A nanobody against a DUF2384 domain-containing protein

The target is a DUF2384 domain-containing protein from Pseudomonadota, possibly a single domain of it: MNYKRIFLAGPLERIRMVKEGLPAAQAKQIIADLDMPINTAGWLVHVPVSTFNRKVKNSEVLAPDVSERFLGLAKLIGQVQAMVEESGNPEGFNAKLWTARWLNEPLPAFGGAAPVELMDTMEGQALVSTTLARMQSGAYA

The starting binder is a nanobody (VHH): EVQLVESGGGLVQAGESLRLSCAASGSNSSIFYGGWYRQPPGKQREGVAAILGGGGADYAESVKGRFAISKANAKNTVYLQMNSLRPEDTAVYYCKVWIGNEWYWGQGTQVTVSS

A model of the two together, with the target as the first chain:
């Protein structure tokens, strides 16, 4: 999966991806890339683990609301990758690993909450993305 | 092997300033994420400030406007400028950095602010 392309996609292209439904196999790849426990993923995207596993086995696409939450995670990985490329060329930097670890890192701006705690809503995903962008650009909160 | 050297702590009076430094050595990679944390006496460790590679920063509400975090791009060093210090800023200050695809913690430096 090309996370940077998902991040850089226009809003109409992302809306199309949501409406078509994300293949469950691609969502499984996102979970693996983030080293995310399956129960956390189920909680975050509002899908029972058994339902998710069946859809992977049967090569099904996810419902639009579930797809949108997974695309938000993919977009966040892509955002980190773009940030690393803009900050110079830190050869060997692992954007997936950093994102996986940072999602669990309590932040001052979140009152000690970790970003992963906010990713289960679209407003929370927007807040996490905006906070990360602000930190990259040099603007204060 | 990555090593962090923290410096700049000490005893100061309220209203004075200190500048903490956290220099990383032993890696060819640059610091991507730098943070400062503090542990006040008898309390849990809390986040103070964090900075990314682009120079953008995030702060706890209690230090906004008084503290400034910065990073030297080529020096693998993160700084915390602490102005208008108050007795409640008294704590052991720790740096935490992401470098070489791993987290590293400093050993801590004491900051004591007397009234």
């Amino acid at each position: 999966m090309n996370y940077k392309r998902i991040f850089l996609a226009g809003p109409l292209e992302r809306i199309r991806m949501v409406k078509e439904g994300l293949p469950a196999a691609q969502a499984k790849q996102i979970i693996a890339d983030l080293d995310m426990p399956i129960n956390t993923a189920g909680w975050l995207v509002h899908v029972p683990v058994s339902t998710f596993n069946r859809k992977v086995k049967n090569s099904e696409v996810l419902a639009p609301d579930v797809s949108e939450r997974f695309l938000g995670l993919a977009k966040l990985i892509g955002q980190v990758q773009a940030m690393v490329e803009e900050s110079g060329n830190p050869e060997g930097f692992n954007a997936k690993l950093w994102t996986a670890r940072w999602l669990n890192e309590p932040l001052p701006a979140f009152g000690g909450a970790a970003p992963v705690e906010l990713m289960d809503t679209m407003e929370g995903q927007a807040l996490v993305s905006t906070t990360l962008a602000r930190m990259q650009s040099g603007a204060y909160a | 092997e990555v090593q962090l050297v923290e410096s700049g702590g000490g005893l100061v009076q309220a209203g004075e300033s200190l500048r903490l430094s956290c220099a990383a050595s032993g890696s060819n990679s640059s610091i991507f994420y730098g943070g400062w944390y503090r542990q006040p006496p008898g309390k849990q460790r809390e986040g103070v400030a964090a900075i990314l590679g682009g120079g953008g920063a995030d702060y706890a509400e209690s230090v906004k406007g008084r503290f400034a975090i910065s990073k030297a791009n080529a020096k693998n060093t993160v700084y915390l400028q602490m102005n208008s210090l108050r007795p409640e800023d008294t704590a052991v200050y720790y740096c935490k950095v992401w470098i070489g695809n791993e987290w590293y913690w400093g050993q801590g430096t004491q900051v004591t602010v007397s009234s």

Numbering runs sequentially along each chain and follows no antibody scheme. The site combines helical residues of the target, including V84, L97, W98, W102 and M135, with neighboring loops and the charged side chains of R101, E105 and R134. At the start, the binder's CDR1 rests against target W98, CDR2 runs beside target R134 and M135, and CDR3 spans the surface from target G92 to E105. Both chains have a tryptophan at position 98, and these touch each other.

Every binding outcome here rests on a computed assessment of a predicted structure, and nothing is measured. Each variant is made from the reference, the best design up to that point, and compared with it.

1. Introducing G55N, W98V and N101L within the binding region is predicted to strongly disfavor binding. In the reference, binder W98 lies against target L97, W98 and R101, binder N101 hydrogen-bonds to the backbone of target G92 and N94, and binder G55 only grazes the surface. Valine offers much less area than an indole, and a leucine side chain cannot form hydrogen bonds. Either loss could matter, but the variant has no reliable modelled pose and the mutations cannot be separated.

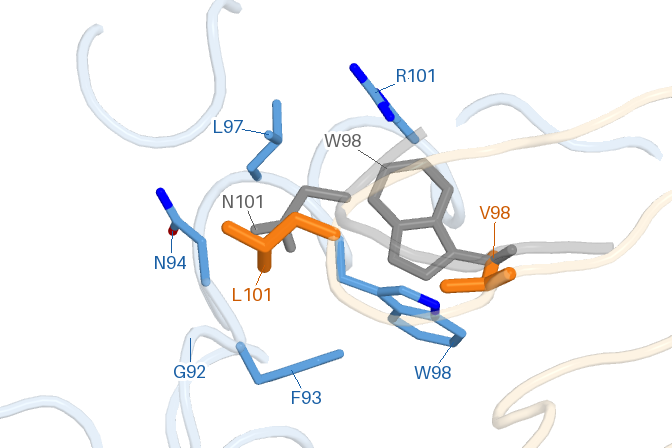
Binder N101L and W98V, with old side chains in gray and new ones in orange, beside target G92, N94, L97, W98 and R101 in blue. Throughout, dashed lines are the polar contacts of just the one model drawn; some don't hold up in repeat predictions, and the text doesn't count them.

2. With the reference as the baseline, F32M, G56I and N101I together sharply lower predicted affinity. The ring of binder F32 ordinarily sits against target V84, F93 and W98, while binder G56 makes a main-chain hydrogen bond with target M135. The variant cannot be placed with confidence. It gives up an aromatic ring and the amide of binder N101, and adds a branched side chain where the backbones meet, any of which might be responsible.

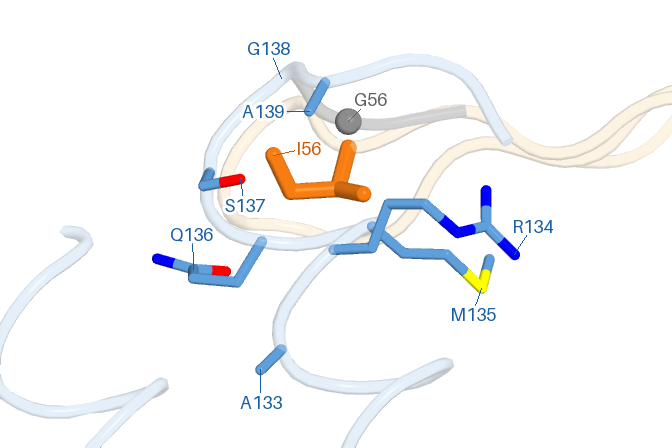
Binder G56I, laid onto the earlier design's pose, beside target residues A133 to A139.

3. As long as W98Y is included, the binder is expected to underperform the reference. The tyrosine still meets target W98 and now reaches F93, but it loses the tryptophan's contacts with target L97 and R101. Binder W103 also comes against target W98, without making up the difference. This single mutation suggests that aromatic character is not enough, and that the breadth of the indole is needed to cover this stretch of helix.

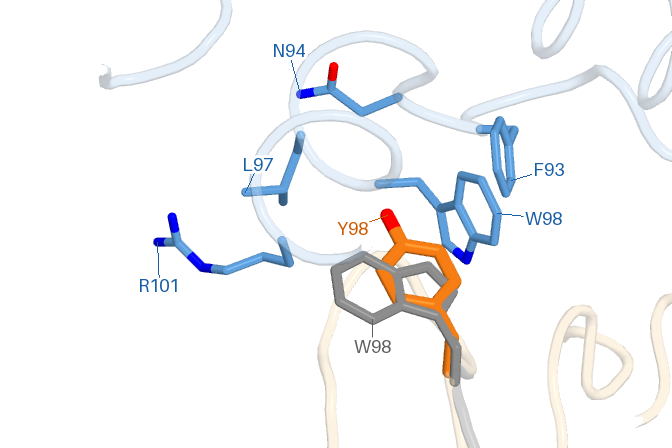
Binder W98Y with target F93, L97, W98 and R101.

4. A57I in CDR2 strongly disfavors binding in the prediction. Binder A57 hydrogen-bonds to target R134 through its backbone, an interaction that isoleucine could in principle keep, yet no dependable complex emerges. The contacts do not reveal why. A plausible inference is that a bulky, beta-branched side chain crowds the target or changes the shape of this glycine-rich loop.

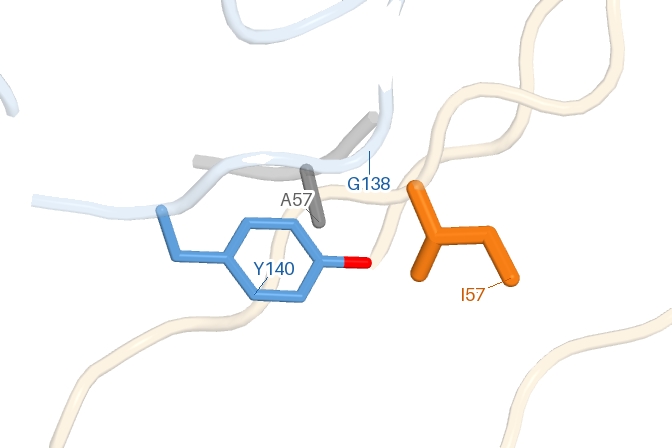
Binder A57I near target G138 and Y140.

5. Relative to the reference, I51P, Y59W and W98D greatly reduce computed affinity. Binder I51 and Y59 make only glancing contacts, the former with target M135 and the latter with target P108 and A109. Aspartate at binder position 98 replaces a broad packing surface with a small charged group, and proline may distort the strand leading into CDR2. The variant's placement is uncertain, so both explanations remain conjecture.

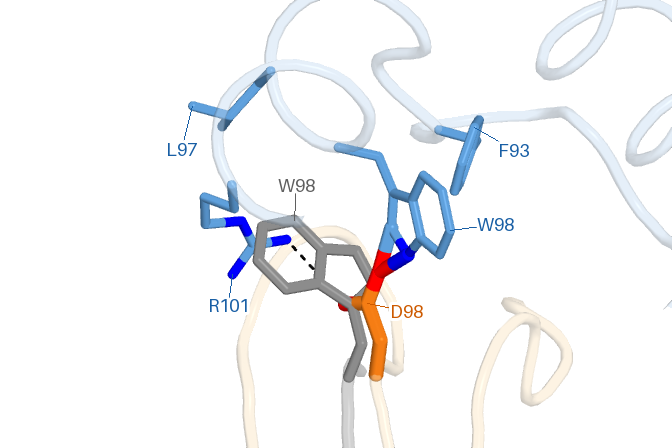
Binder W98D with target F93, L97, W98 and R101.

6. With G54R, G56R and D58R included, the binder is predicted to fall far behind the reference. Binder D58 had formed a salt bridge with target R134 and a hydrogen bond to the backbone of target A109, while the glycines lay along the target segment from M135 to G138. No convincing pose is found. Three long, positive side chains probably bring both crowding and repulsion near target R134.

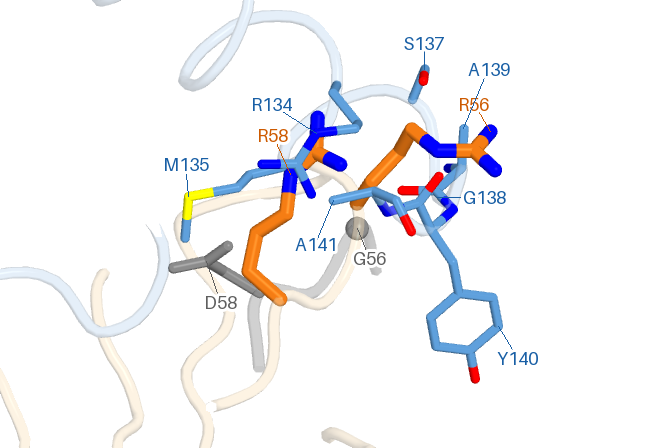
Binder D58R and G56R, laid onto the earlier design's pose, near target R134, M135 and S137 to A141.

7. The pair G53K and A57G within CDR2 is predicted to favor binding. Binder position 53, previously without a stable contact, now rests its lysine on target S87. Binder G57 loses the hydrogen bond that alanine made to target R134, but new main-chain bonds join binder L52 to target M135 and binder G56 to target Q136. A smaller residue at 57 may let the loop settle closer, which would fit the result for A57I, although neither mutation is tested alone. Both enter the reference.

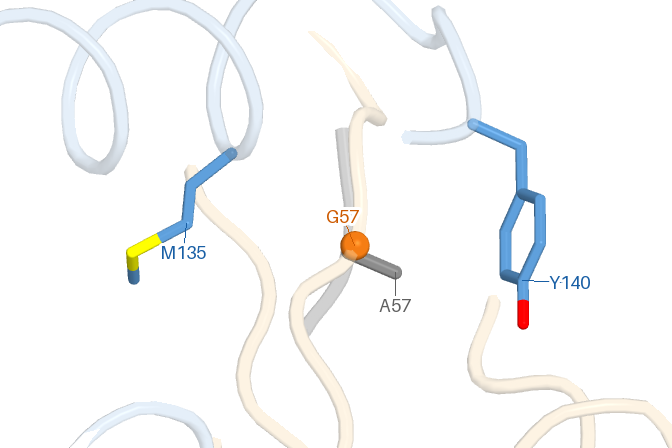
Binder A57G beside target M135 and Y140.

8. Against this new baseline, W103F raises predicted affinity. The tryptophan contacts target R101 in the reference, whereas phenylalanine lies against both R101 and E105. Farther away, binder A50 meets target P108 and binder G57 gains a main-chain hydrogen bond with target R134. The smaller ring appears to let the whole binder seat better, and W103F is carried forward.

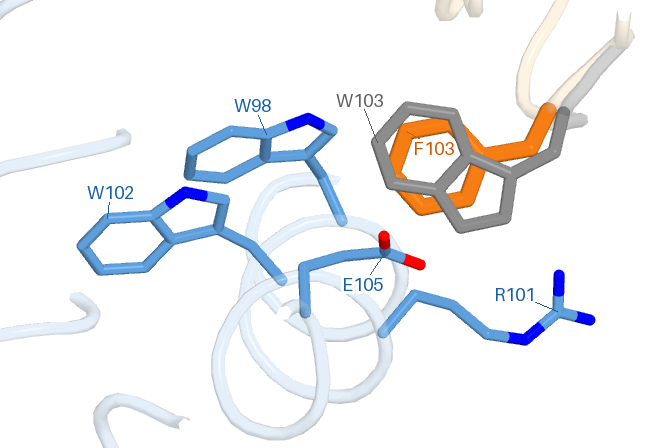
Binder W103F with target W98, R101, W102 and E105.

9. When it carries G55S and D58E, the binder is expected to track the reference closely. Binder D58 at this stage touches target T131 and forms a salt bridge with R134. Glutamate keeps the T131 contact and loses the bridge, instead reaching target M135 and hydrogen-bonding to the backbone of A109. Binder S55 finds no lasting partner, binder A50 leaves target P108 and M135, and binder G54 loses its bond to target Q136. Gains and losses seem to cancel, and neither mutation is kept.

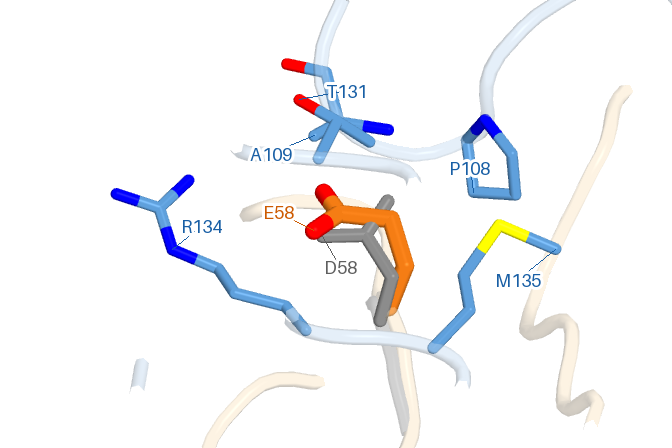
Binder D58E among target A109, T131, R134 and M135.

10. Placing I51W and W98V in the binding region heavily disfavors modelled binding. No trustworthy pose remains to compare with the reference, where binder I51 merely brushes target M135 and binder W98 covers target L97, W98 and R101. Loss of that indole is a likely contributor, since even tyrosine falls short there. A large ring at binder position 51 could also disturb the nanobody's own packing.

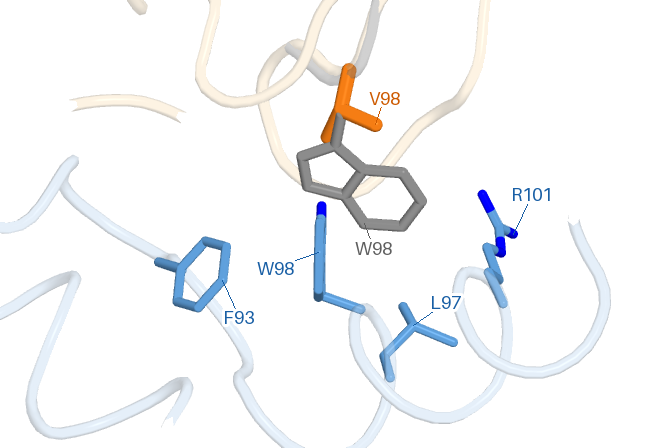
Binder W98V with target F93, L97, W98 and R101.

11. Compared with the reference, F32W, D58V and Y59F raise computed affinity. Binder W32 keeps the phenylalanine's contacts with target V84, F93 and W98 and extends to M83. Binder V58 gives up the salt bridge and the contact with target T131, and lies against R134 and M135. Binder F59 stays as peripheral as the tyrosine was, and binder A50 loosens from target P108 and M135. Fuller coverage of nonpolar surface may explain the gain, though no single mutation can be credited. All three are carried forward, so the salt bridge to target R134 is dispensable in this setting.

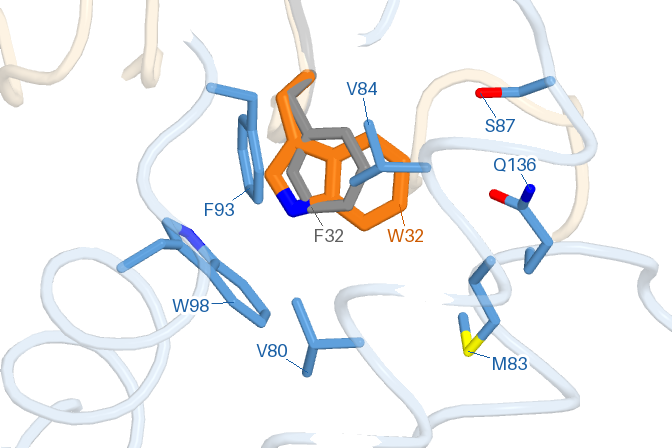
Binder F32W among target V80, M83, V84, F93 and W98.

12. As long as A50P is present, the binder is predicted to perform far below the reference. Alanine scarcely reaches target P108 and M135, and proline makes firmer contact with M135. However, binder K53 no longer rests on target S87, and the main-chain bond between binder G57 and target R134 disappears. Proline restricts the backbone and lacks an amide hydrogen, so it probably shifts CDR2 from its base at a cost that outweighs the local contact.

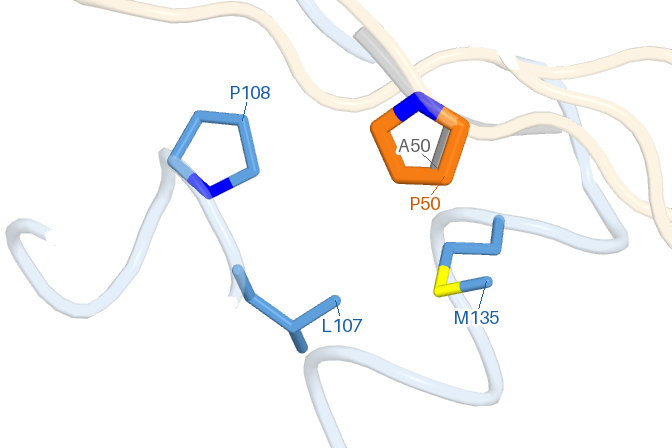
Binder A50P beside target L107, P108 and M135.

13. Combining L52I, G54Y and G56A within CDR2 disfavors predicted binding. Binder I52 preserves the main-chain bond to target M135 and trades contact with Q136 for M83. The backbone bonds from binder position 54 to target Q136, from 56 to M135 and Q136, and from 57 to R134 are all lost. Binder K53 gains contact with target Q136 but releases its bond to G88. The pattern suggests that the glycines permit a close fit that larger residues hinder, though the isoleucine's share is unresolved.

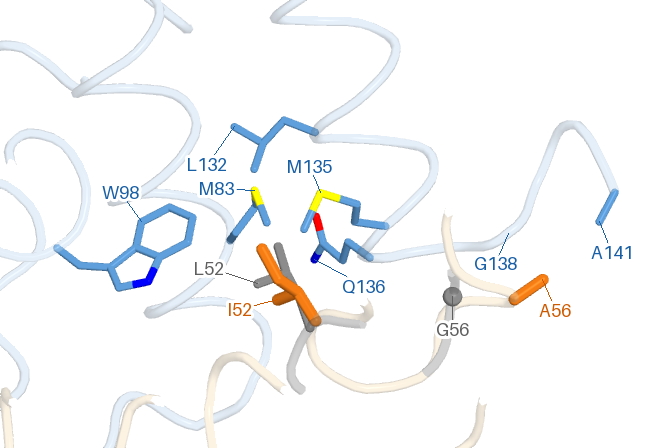
Binder L52I and G56A with target M83, W98, M135, Q136 and G138.

14. With the reference as the baseline, Y33F, W98I and F103E steeply lower expected affinity. Binder Y33 had lain against target W98, W102 and M135, and binder F103 against target R101 and E105. The variant, whose position on the target is unresolved, loses the tyrosine hydroxyl and the indole of binder W98. It also puts a carboxylate where target E105 might repel it. The effect of the hydroxyl cannot be distinguished from these larger changes.

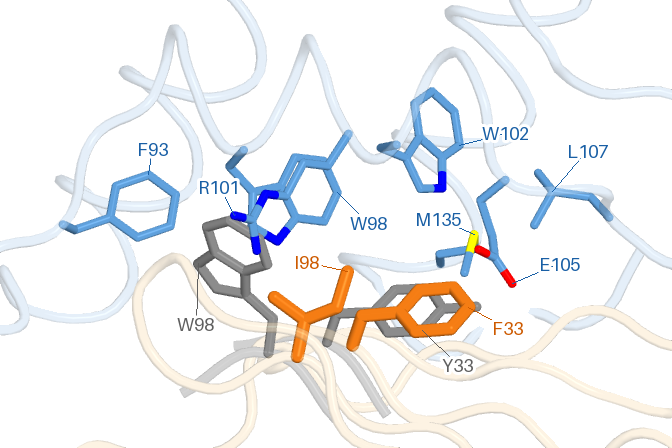
Binder Y33F and W98I with target W98, R101, W102, E105 and M135.

15. With K53F included, the binder is predicted to stay about level with the reference. Lysine rests on target S87 and hydrogen-bonds to the backbone of G88, while phenylalanine retains only the S87 contact. That bond may be worth little, or the ring's packing may compensate for it. The reference keeps its lysine.

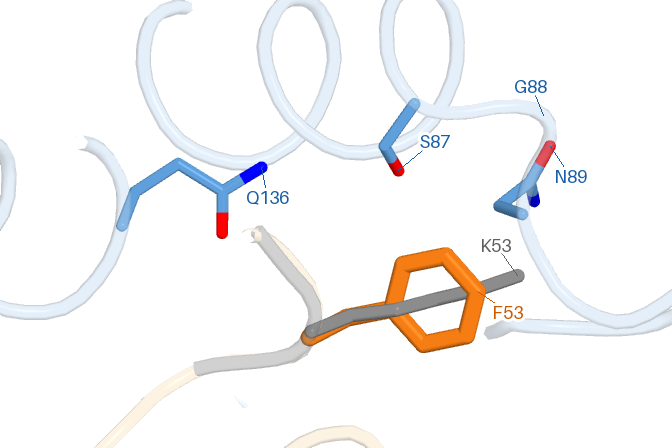
Binder K53F near target S87, G88, N89 and Q136.

16. Together, W32F, Y33T and G57Y within the binding region strongly disfavor computed binding. Binder F32 no longer reaches target M83. Binder T33 hydrogen-bonds to target W98 but forfeits the tyrosine's packing against W98, W102 and M135. Binder Y57 only skims target M135 and A139, and its main-chain bond to R134 is gone. Binder L52 also loses its bond to target M135, and binder K53 leaves target S87 and G88. Thinner aromatic packing and a displaced CDR2 probably both contribute, and the reference stands.

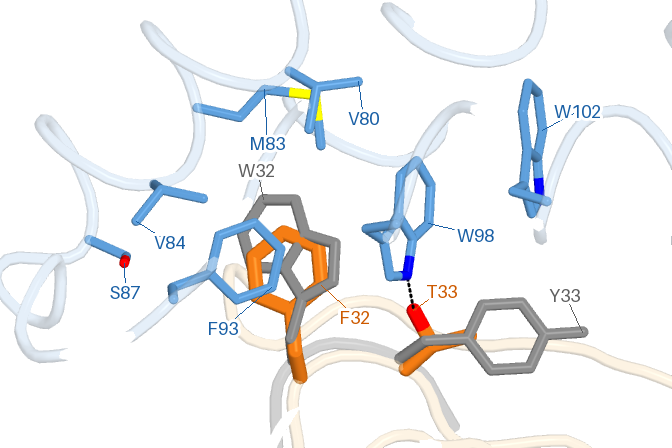
Binder W32F and Y33T with target M83, V84, F93, W98 and W102.

The best design overall carries F32W, G53K, A57G, D58V, Y59F and W103F. Its interface is modelled with confidence, and it is predicted to bind far better than the starting nanobody. Its sequence is: EVQLVESGGGLVQAGESLRLSCAASGSNSSIWYGGWYRQPPGKQREGVAAILKGGGGVFAESVKGRFAISKANAKNTVYLQMNSLRPEDTAVYYCKVWIGNEFYWGQGTQVTVSS

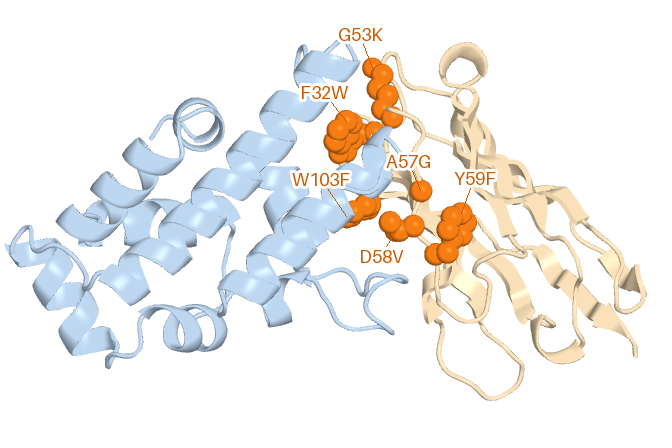
The whole final complex, with the target in pale blue, the binder in pale orange and the side chains that differ from the start as orange spheres.

The predictions favor a binder that surrounds target W98 with large aromatic side chains. Binder W32 covers the nonpolar patch of target M83, V84 and F93, binder Y33 reaches target W102 and M135, and binder W98 spans target L97 to R101. Size has to suit the position, since tryptophan does better than tyrosine at binder 98, while phenylalanine does better than tryptophan at 103. Around this core, binder K96 and E102 pair with target E105 and R101, and binder N101 bonds to the target backbone at G92 and N94, although none of these polar contacts is tested alone.

In CDR2, the predictions favor glycines at binder positions 54 to 57, which together with L52 hydrogen-bond through their backbone to target R134, M135 and Q136. There is more latitude at binder 53, where lysine or phenylalanine can meet target S87, and, alongside other mutations, for serine at 55 and valine or glutamate at 58. The changes to avoid in the binder are proline at the base of CDR2, bulky or clustered positive residues along its glycine-rich stretch, and smaller side chains in the aromatic core at 32, 33 and 98.